Scientist: The surface this binder covers on the peptide methionine sulfoxide reductase MsrA, from Eubacteriales, is made of helices and loops, with phenylalanines and methionines among charged side chains. The binder is a 66-residue, two-helix miniprotein.

The target sequence is: MKTIYLAGGCFWGLQKFFDQFEGIISTESGYANGPTENPSYDEVCLSSGHAEAVRIVYDENQISLRQILRFFFMVIDPFSVNRQGNDMGIQYRTGIYYSEEDQLRDIMAVYRFEEEKQGQKLAVEVKPYENFYPAEEYHQKYLDKYPMGYCHIPRGMMMLPEEYKAETKEELISRIGELAYEVTQNGATE

The starting binder is: MSERQREQLEELINQYEQIQRQFRLFKKHAEKGADPEDLRFELIKITMQLKNLRIDVKELLKELKQ

Co-folded model of the target and the binder:
Amino acid sequence: MKTIYLAGGCFWGLQKFFDQFEGIISTESGYANGPTENPSYDEVCLSSGHAEAVRIVYDENQISLRQILRFFFMVIDPFSVNRQGNDMGIQYRTGIYYSEEDQLRDIMAVYRFEEEKQGQKLAVEVKPYENFYPAEEYHQKYLDKYPMGYCHIPRGMMMLPEEYKAETKEELISRIGELAYEVTQNGATE
Amino acid sequence: MSERQREQLEELINQYEQIQRQFRLFKKHAEKGADPEDLRFELIKITMQLKNLRIDVKELLKELKQ
């Protein structure tokens, strides 16, 4: 099991989106990488400095981190600074917060591909996870409890297409080779 | 058309233009021999964008009936 923290705007929609994936074992909405401890929702909205984020526990034998990140980039605006849709504020900044250094290889492979594809630098921060505080129970699985609730992700982008097929970490390595997998991060820095 | 409906139409136009750009990027990457899995994911994204455009067009259609 591995853990990754994704900040992509309002965590209600982001949590709902990732809950549908086979191989994602659990998700939790919360506040990440801020300067204070145990912030409340109200404190975060008053610019405590935390990002709204979803903690994702995944099984890399069922879904690779690269697959998770490809879908993350599909449902966020990677150029927006401190904003997603109509949600404005530092808490709505975008970020990928890794818990293990070996995740950085996969993060940068996807990140650099997105930058090359778009021809523009992304505003998504890539940092180690520093802290994460679970949001109040009211916020957990919010769109399961209130399906008509606010979501910044468009409805057509919320559902996986029938053509989707998960790729495990083992399948990725078999497809591209162990050496190519290990050197992908060095290419991303240039 | 109401102001809200005009904003909906502008958003539809923006979505359509983004889909066109994604197809052009796909073509460019395919010509350069990009990884087939990356190409597949580019088409997956376009599929999701087309689905969303259809939903939003249907919403504007319903509003014009009123």

How should I read the comparisons?

Colleague: Every gain, loss or tie is a computed estimate, as is every structure, and none is measured. Each candidate is compared with the parent, the best design so far, and its edits carry forward only if it becomes the new parent.

Scientist: What happens with F41Q and N52D, both on the binder's second helix?

Colleague: Binder Phe41 rests against target Gln67, Arg70, Phe71 and Met74, while binder Asn52 hydrogen-bonds to the backbone of target Gly156. The candidate ranks far worse, and no reliable bound arrangement emerges. Losing the ring probably costs hydrophobic packing, though the new charge at 52 could also contribute.

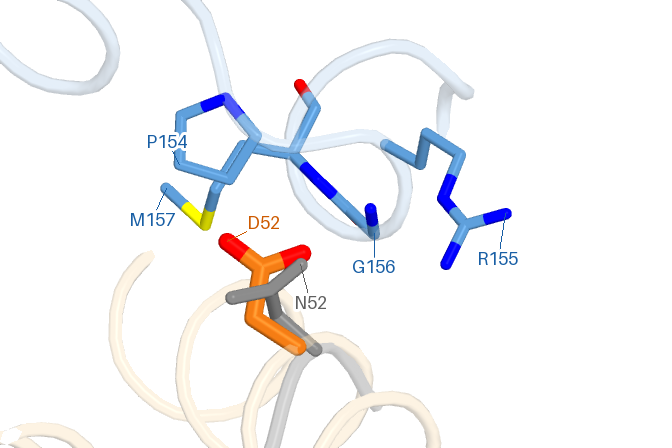
N52D is overlaid on the parent's pose near target Pro154, Arg155, Gly156 and Met157, with the old side chain gray, the new one orange and target residues blue. Throughout, dashed lines are the polar contacts of just the one model drawn; some don't hold up in repeat predictions, and the text doesn't count them.

Scientist: And R40Y with K51R, on the same helix?

Colleague: Binder Arg40 hydrogen-bonds to the backbone of target Glu163 and Lys165, and binder Lys51 only grazes target Gly156. Predicted binding is improved, making this the parent. Tyr40 keeps those bonds, while Arg51 lies against target Gly156 and Met159 and bonds to their backbone. Arginine's forked hydrogen-bonding tip may suit that loop, but either edit could be responsible.

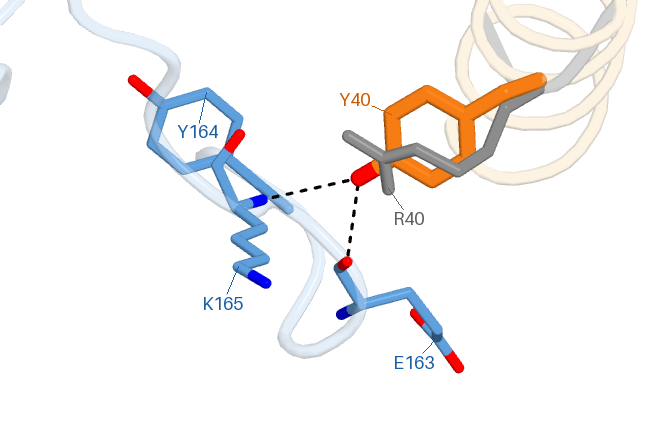
R40Y is shown beside target Glu163, Tyr164 and Lys165.

Scientist: What about E37R and I44Y?

Colleague: Binder Glu37, early in the second helix, touches target Arg175 and sits near the like charge of target Glu167. Binder Ile44 nestles among target Phe71, Met74, Pro161 and Glu163. The calculation strongly disfavors the pair and finds no convincing placement. Tyrosine may be too bulky for that hollow, though the charge reversal clouds the explanation.

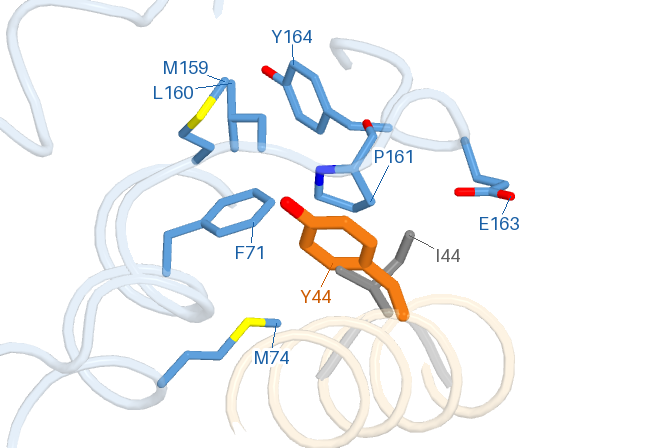
I44Y is overlaid on the parent's pose among target Phe71, Met74, Pro161 and Tyr164.

Scientist: How do T47L and M48L fare?

Colleague: Midway along that helix, binder Thr47 brushes target Pro161 and Glu163, and binder Met48 reaches target Phe17, Met74, Met157 and Pro161. Predicted binding is greatly reduced. The binder shifts, putting Leu47 against target Tyr164 and Leu48 against target Met157 and Leu160. Branched leucine may lack methionine's reach, or extra bulk at 47 may displace the helix.

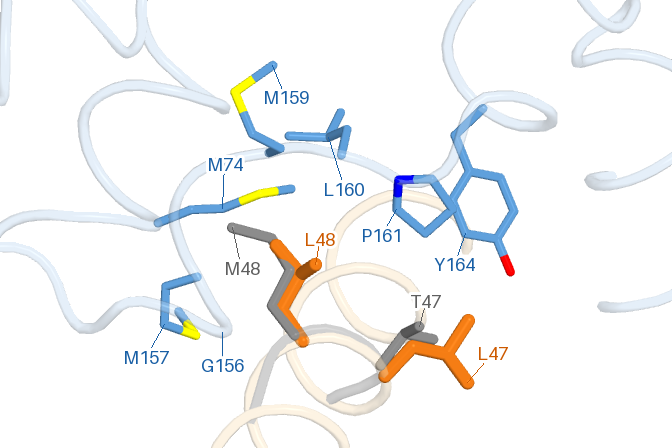
M48L and T47L appear near target Met157, Leu160 and Tyr164, with the parent overlaid on the new pose.

Scientist: Suppose F41S comes with M48I?

Colleague: That replaces the binder's ring on target Arg70 and Phe71, along with its methionine by target Phe17 and Met157. This candidate is predicted to bind far more weakly. No trustworthy pose is available, but shrinking one hydrophobic side chain and branching the other plausibly spoils the central fit.

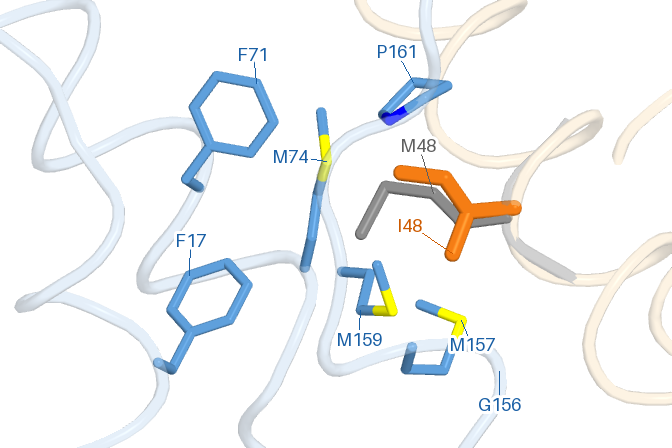
M48I is overlaid on the parent's pose near target Phe17, Met74, Met157 and Pro161.

Scientist: What do K32R and K45H do?

Colleague: Binder Lys32, on the first helix, has no lasting target contact. Binder Lys45 leans on target Met74, close to the positive charge of target Lys117. The candidate ranks better and becomes the parent. His45 keeps the Met74 contact and hydrogen-bonds to Lys117, while Arg32 stays unengaged. Relief of repulsion is a reasonable inference, although the edits are not separated.

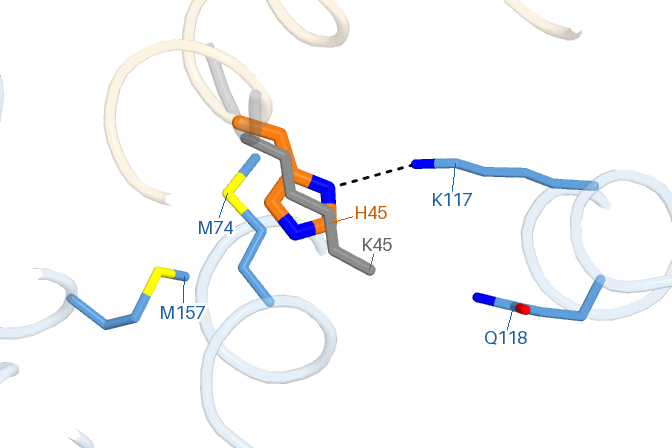
K45H is shown with target Met74, Lys117, Gln118 and Met157.

Scientist: And F41H together with I44F?

Colleague: Binder Phe41 now touches target Gln67, Arg70 and Phe71, and binder Ile44 touches target Phe71, Pro161, Glu163 and Tyr164. Predicted binding is sharply reduced. The binder sits elsewhere, with His41 against the target's own Tyr41 and Tyr138, and Phe44 against target Tyr41 and Cys45. The move suggests that the pair fits the original site poorly.

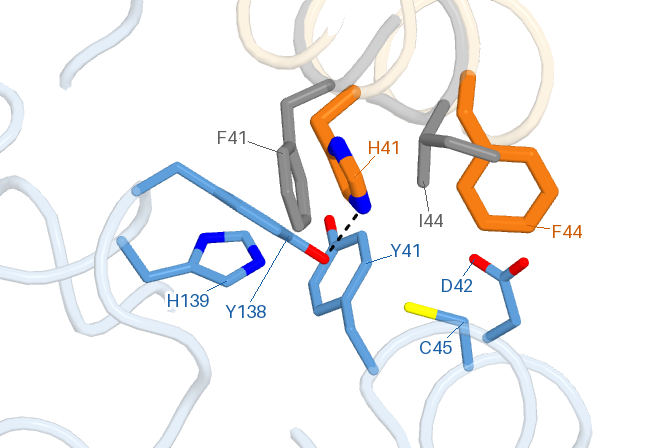
F41H and I44F appear near target Tyr41, Cys45 and Tyr138, with the parent overlaid on the new pose.

Scientist: What follows from E37G and Y40D?

Colleague: Binder Glu37 still lies by target Glu167 and Arg175, and binder Tyr40 bonds to the backbone of target Glu163 and Lys165. Predicted binding is essentially unchanged, so the parent stays. Gly37 scarcely reaches Arg175, and Asp40 has no stable partner. Perhaps those contacts matter little, or reduced repulsion offsets their loss.

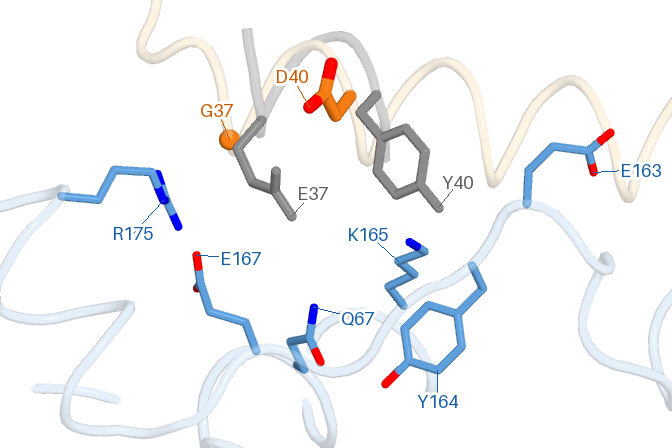
E37G and Y40D are shown with target Glu163, Lys165, Glu167 and Arg175.

Scientist: How about F41V with I55T?

Colleague: Binder Phe41 covers target Gln67, Arg70 and Phe71, while binder Ile55, farther along the helix, meets target Arg155. This one ranks worse. Val41 retains Arg70 and Phe71, and Thr55 loses its contact. Valine may preserve only part of the ring's hydrophobic packing, and the loss at 55 could add to the cost.

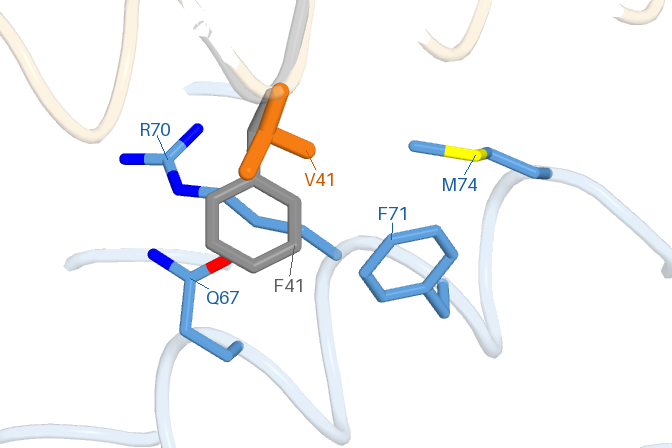
F41V appears near target Gln67, Arg70, Phe71 and Met74, with the parent overlaid on the new pose.

Scientist: Where do D35G and N52M lead?

Colleague: Asp35, in the binder's connecting loop, forms a salt bridge with target Arg175, and binder Asn52 bonds to target Gly156. The pair is heavily disfavored by the calculation. The binder shifts and both interactions disappear, though Met52 touches target Pro154, Gly156 and Met157. Nonpolar contact may be a poor substitute for the hydrogen bond, and glycine may loosen the loop.

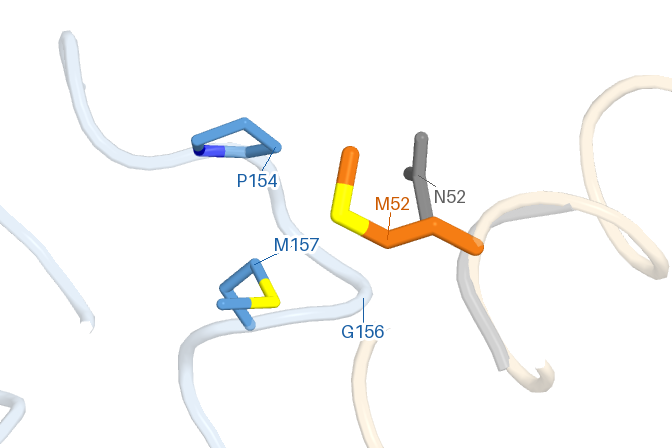
N52M appears near target Pro154, Gly156 and Met157, with the parent overlaid on the new pose.

Scientist: And Y40L with F41E?

Colleague: Binder Tyr40 bonds to the target backbone at Glu163 and Lys165, and binder Phe41 sits on target Gln67, Arg70 and Phe71. The candidate ranks much worse, with no dependable pose. Burying a charged glutamate beside Phe71 is probably costly even with Arg70 nearby, though the leucine's share is unknown.

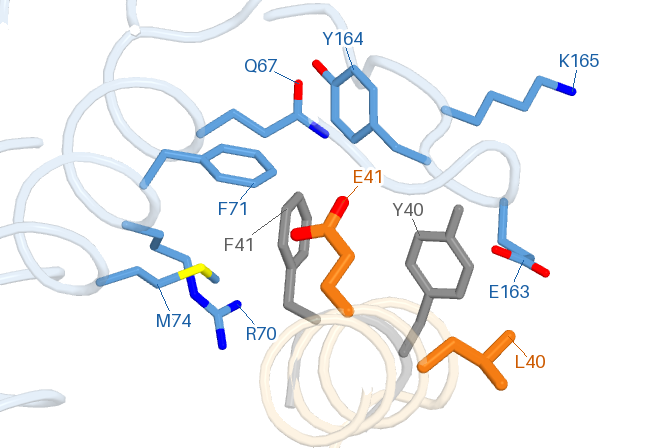
F41E and Y40L are overlaid on the parent's pose near target Arg70, Phe71, Glu163 and Lys165.

Scientist: What is the result of D35N and M48I?

Colleague: Binder Asp35 pairs with target Arg175, and binder Met48 contacts target Phe17, Met157 and Pro161. The design is predicted to bind much more weakly. In a shifted pose, Asn35 has no partner, and Ile48 meets target Met157, Leu160 and Tyr164 but misses Phe17. As with leucine, branching at 48 may hinder the fit, though again another edit accompanies it.

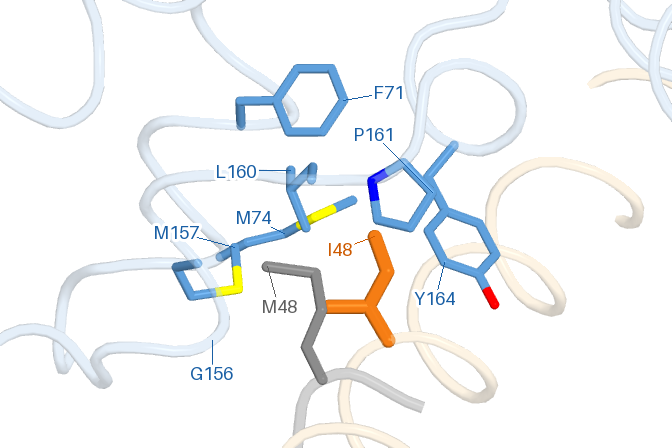
M48I is shown among target Met157, Leu160, Pro161 and Tyr164.

Scientist: What about D35E and E37I?

Colleague: Binder Asp35 and Glu37 both contact target Arg175, with Glu37 also near target Glu167. Predicted binding is reduced. Glu35 loses the salt bridge despite keeping its charge, while Ile37 settles against target Arg70 and Leu172. The new packing apparently fails to repay what is lost.

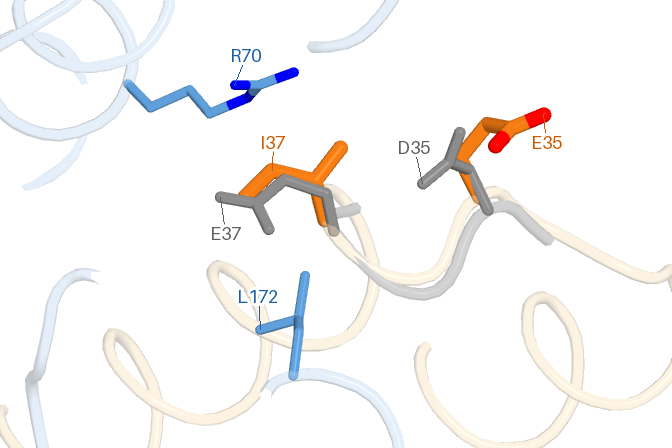
E37I and D35E appear with target Arg70 and Leu172, with the parent overlaid on the new pose.

Scientist: How does F41W do alongside N52E?

Colleague: Binder Phe41 lies on target Gln67, Arg70 and Phe71, and binder Asn52 bonds to target Gly156. The candidate ranks far worse. Yet Trp41 hydrogen-bonds to Gln67 and adds target Met74 and Tyr164, while Glu52 keeps a backbone bond to Gly156. The binder's salt bridge to target Arg175 goes, but the contacts do not readily explain so large a drop.

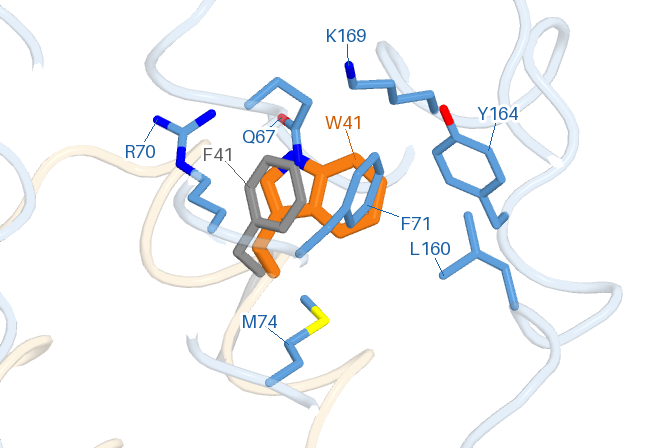
F41W appears among target Gln67, Arg70, Phe71 and Tyr164, with the parent overlaid on the new pose.

Scientist: And Q22N with T47S?

Colleague: Binder Gln22, on the first helix, hydrogen-bonds to target Lys117, and binder Thr47 just skims target Pro161. The calculation favors this candidate, which becomes the parent. Asn22 hardly reaches Lys117, but binder Arg21 now bonds to that residue's backbone, and Ser47 bonds to target Glu163. These bonds may outweigh the losses, which include the Arg175 salt bridge, though neither edit is isolated.

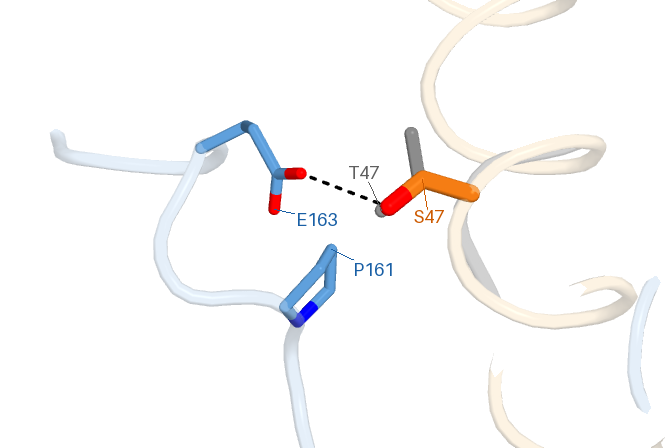
T47S appears beside target Pro161 and Glu163, with the parent overlaid on the new pose.

Scientist: What comes of E31F and N52F?

Colleague: Binder Glu31, on the first helix, touches target Val183. Binder Asn52 bonds to target Gly156 and also meets target Met157. Predicted binding is severely reduced, and the placement is uncertain. A phenylalanine side chain cannot supply that hydrogen bond, and either new ring might crowd the target.

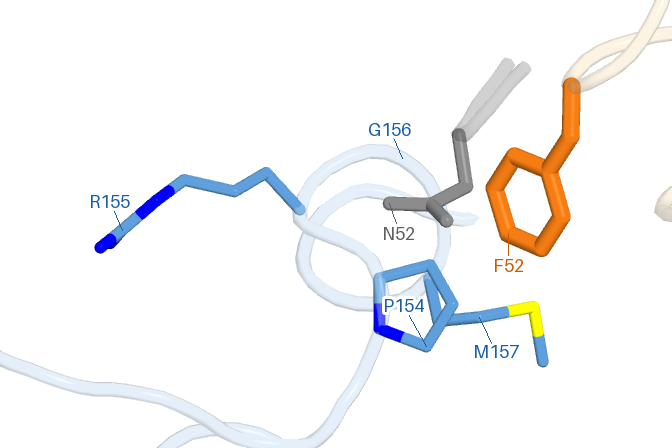
N52F is shown with target Pro154, Arg155, Gly156 and Met157.

Scientist: How about I44L and K65N?

Colleague: Binder Ile44 sits among target Phe71, Pro161, Glu163 and Tyr164, while Lys65, near the binder's end, has no regular partner. The candidate ranks about level with the parent, which is kept. Leu44 has the same neighbors and Asn65 remains free, suggesting that the hollow accepts another aliphatic side chain of equal size.

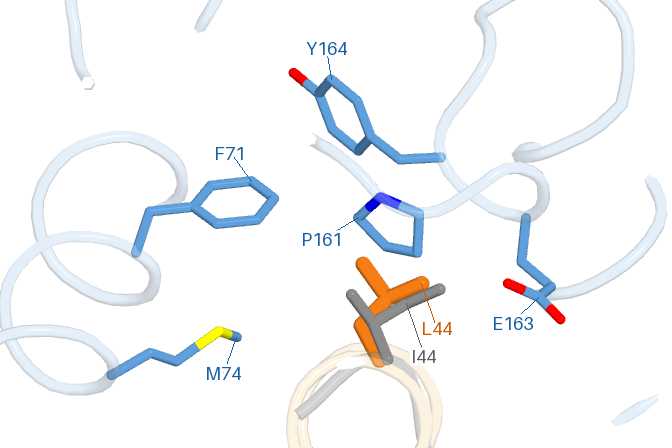
I44L is shown among target Phe71, Pro161, Glu163 and Tyr164.

Scientist: And L25V with F41Y?

Colleague: Binder Leu25, on the first helix, rests on target Lys117. Binder Phe41 contacts target Gln67, Arg70, Phe71, Met74 and Tyr164. This candidate is predicted to bind more tightly, and both edits are kept. Val25 still touches Lys117, while Tyr41 retains most of the ring's packing and hydrogen-bonds to target Gln67 and Lys169. Its hydroxyl plausibly satisfies polar groups bordering the hydrophobic patch, although Val25 may contribute.

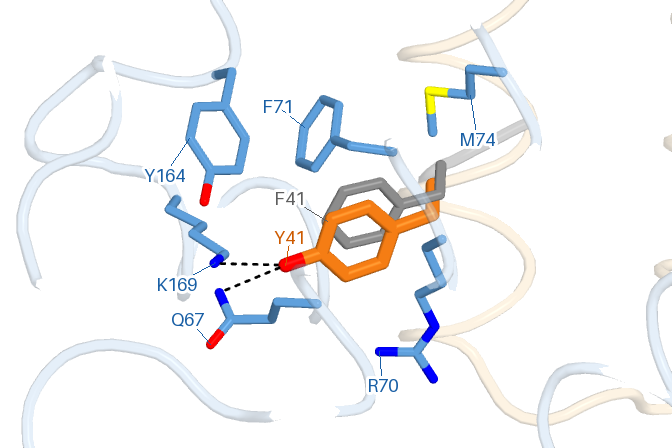
F41Y is shown with target Gln67, Arg70, Phe71, Met74, Tyr164 and Lys169.

Scientist: Which design is best overall?

Colleague: That one, carrying Q22N, L25V, K32R, R40Y, F41Y, K45H, T47S and K51R. It ranks far better than the start, and its interface is predicted with confidence.

Its sequence is: MSERQREQLEELINQYEQIQRNFRVFKKHAERGADPEDLYYELIHISMQLRNLRIDVKELLKELKQ

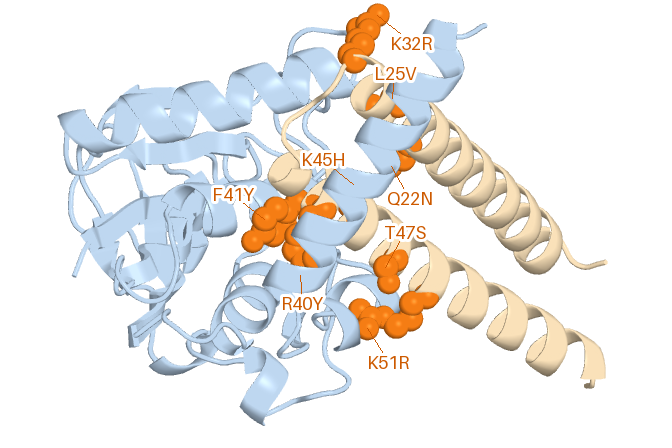
The whole final complex shows the target in pale blue and the binder in pale orange, with side chains that differ from the start as orange spheres.

Scientist: So what does this target want from a binder?

Colleague: The predictions favor a hydrophobic stripe on the binder's second helix, over target Phe71, Met74, Met157, Pro161 and Tyr164. That means tyrosine or phenylalanine at binder position 41, isoleucine or leucine at 44, and flexible methionine at 48.

Around the stripe they favor hydrogen-bonding side chains: binder His45 for target Lys117, binder Ser47 for target Glu163, and binder Arg51 and Asn52 for the target backbone around Gly156. Binder positions 37 and 40 look more tolerant, and the salt bridge to target Arg175 appears dispensable, although every candidate replacing binder Asp35 ranks worse.

Since the edits come in pairs, each rule is an inference. With that caution, the predictions argue against small, charged or oversized residues at 41, as well as glutamine or histidine there. They also disfavor aromatic rings at 44, branched chains at 48, and acidic or hydrophobic replacements for the binder's Asn52.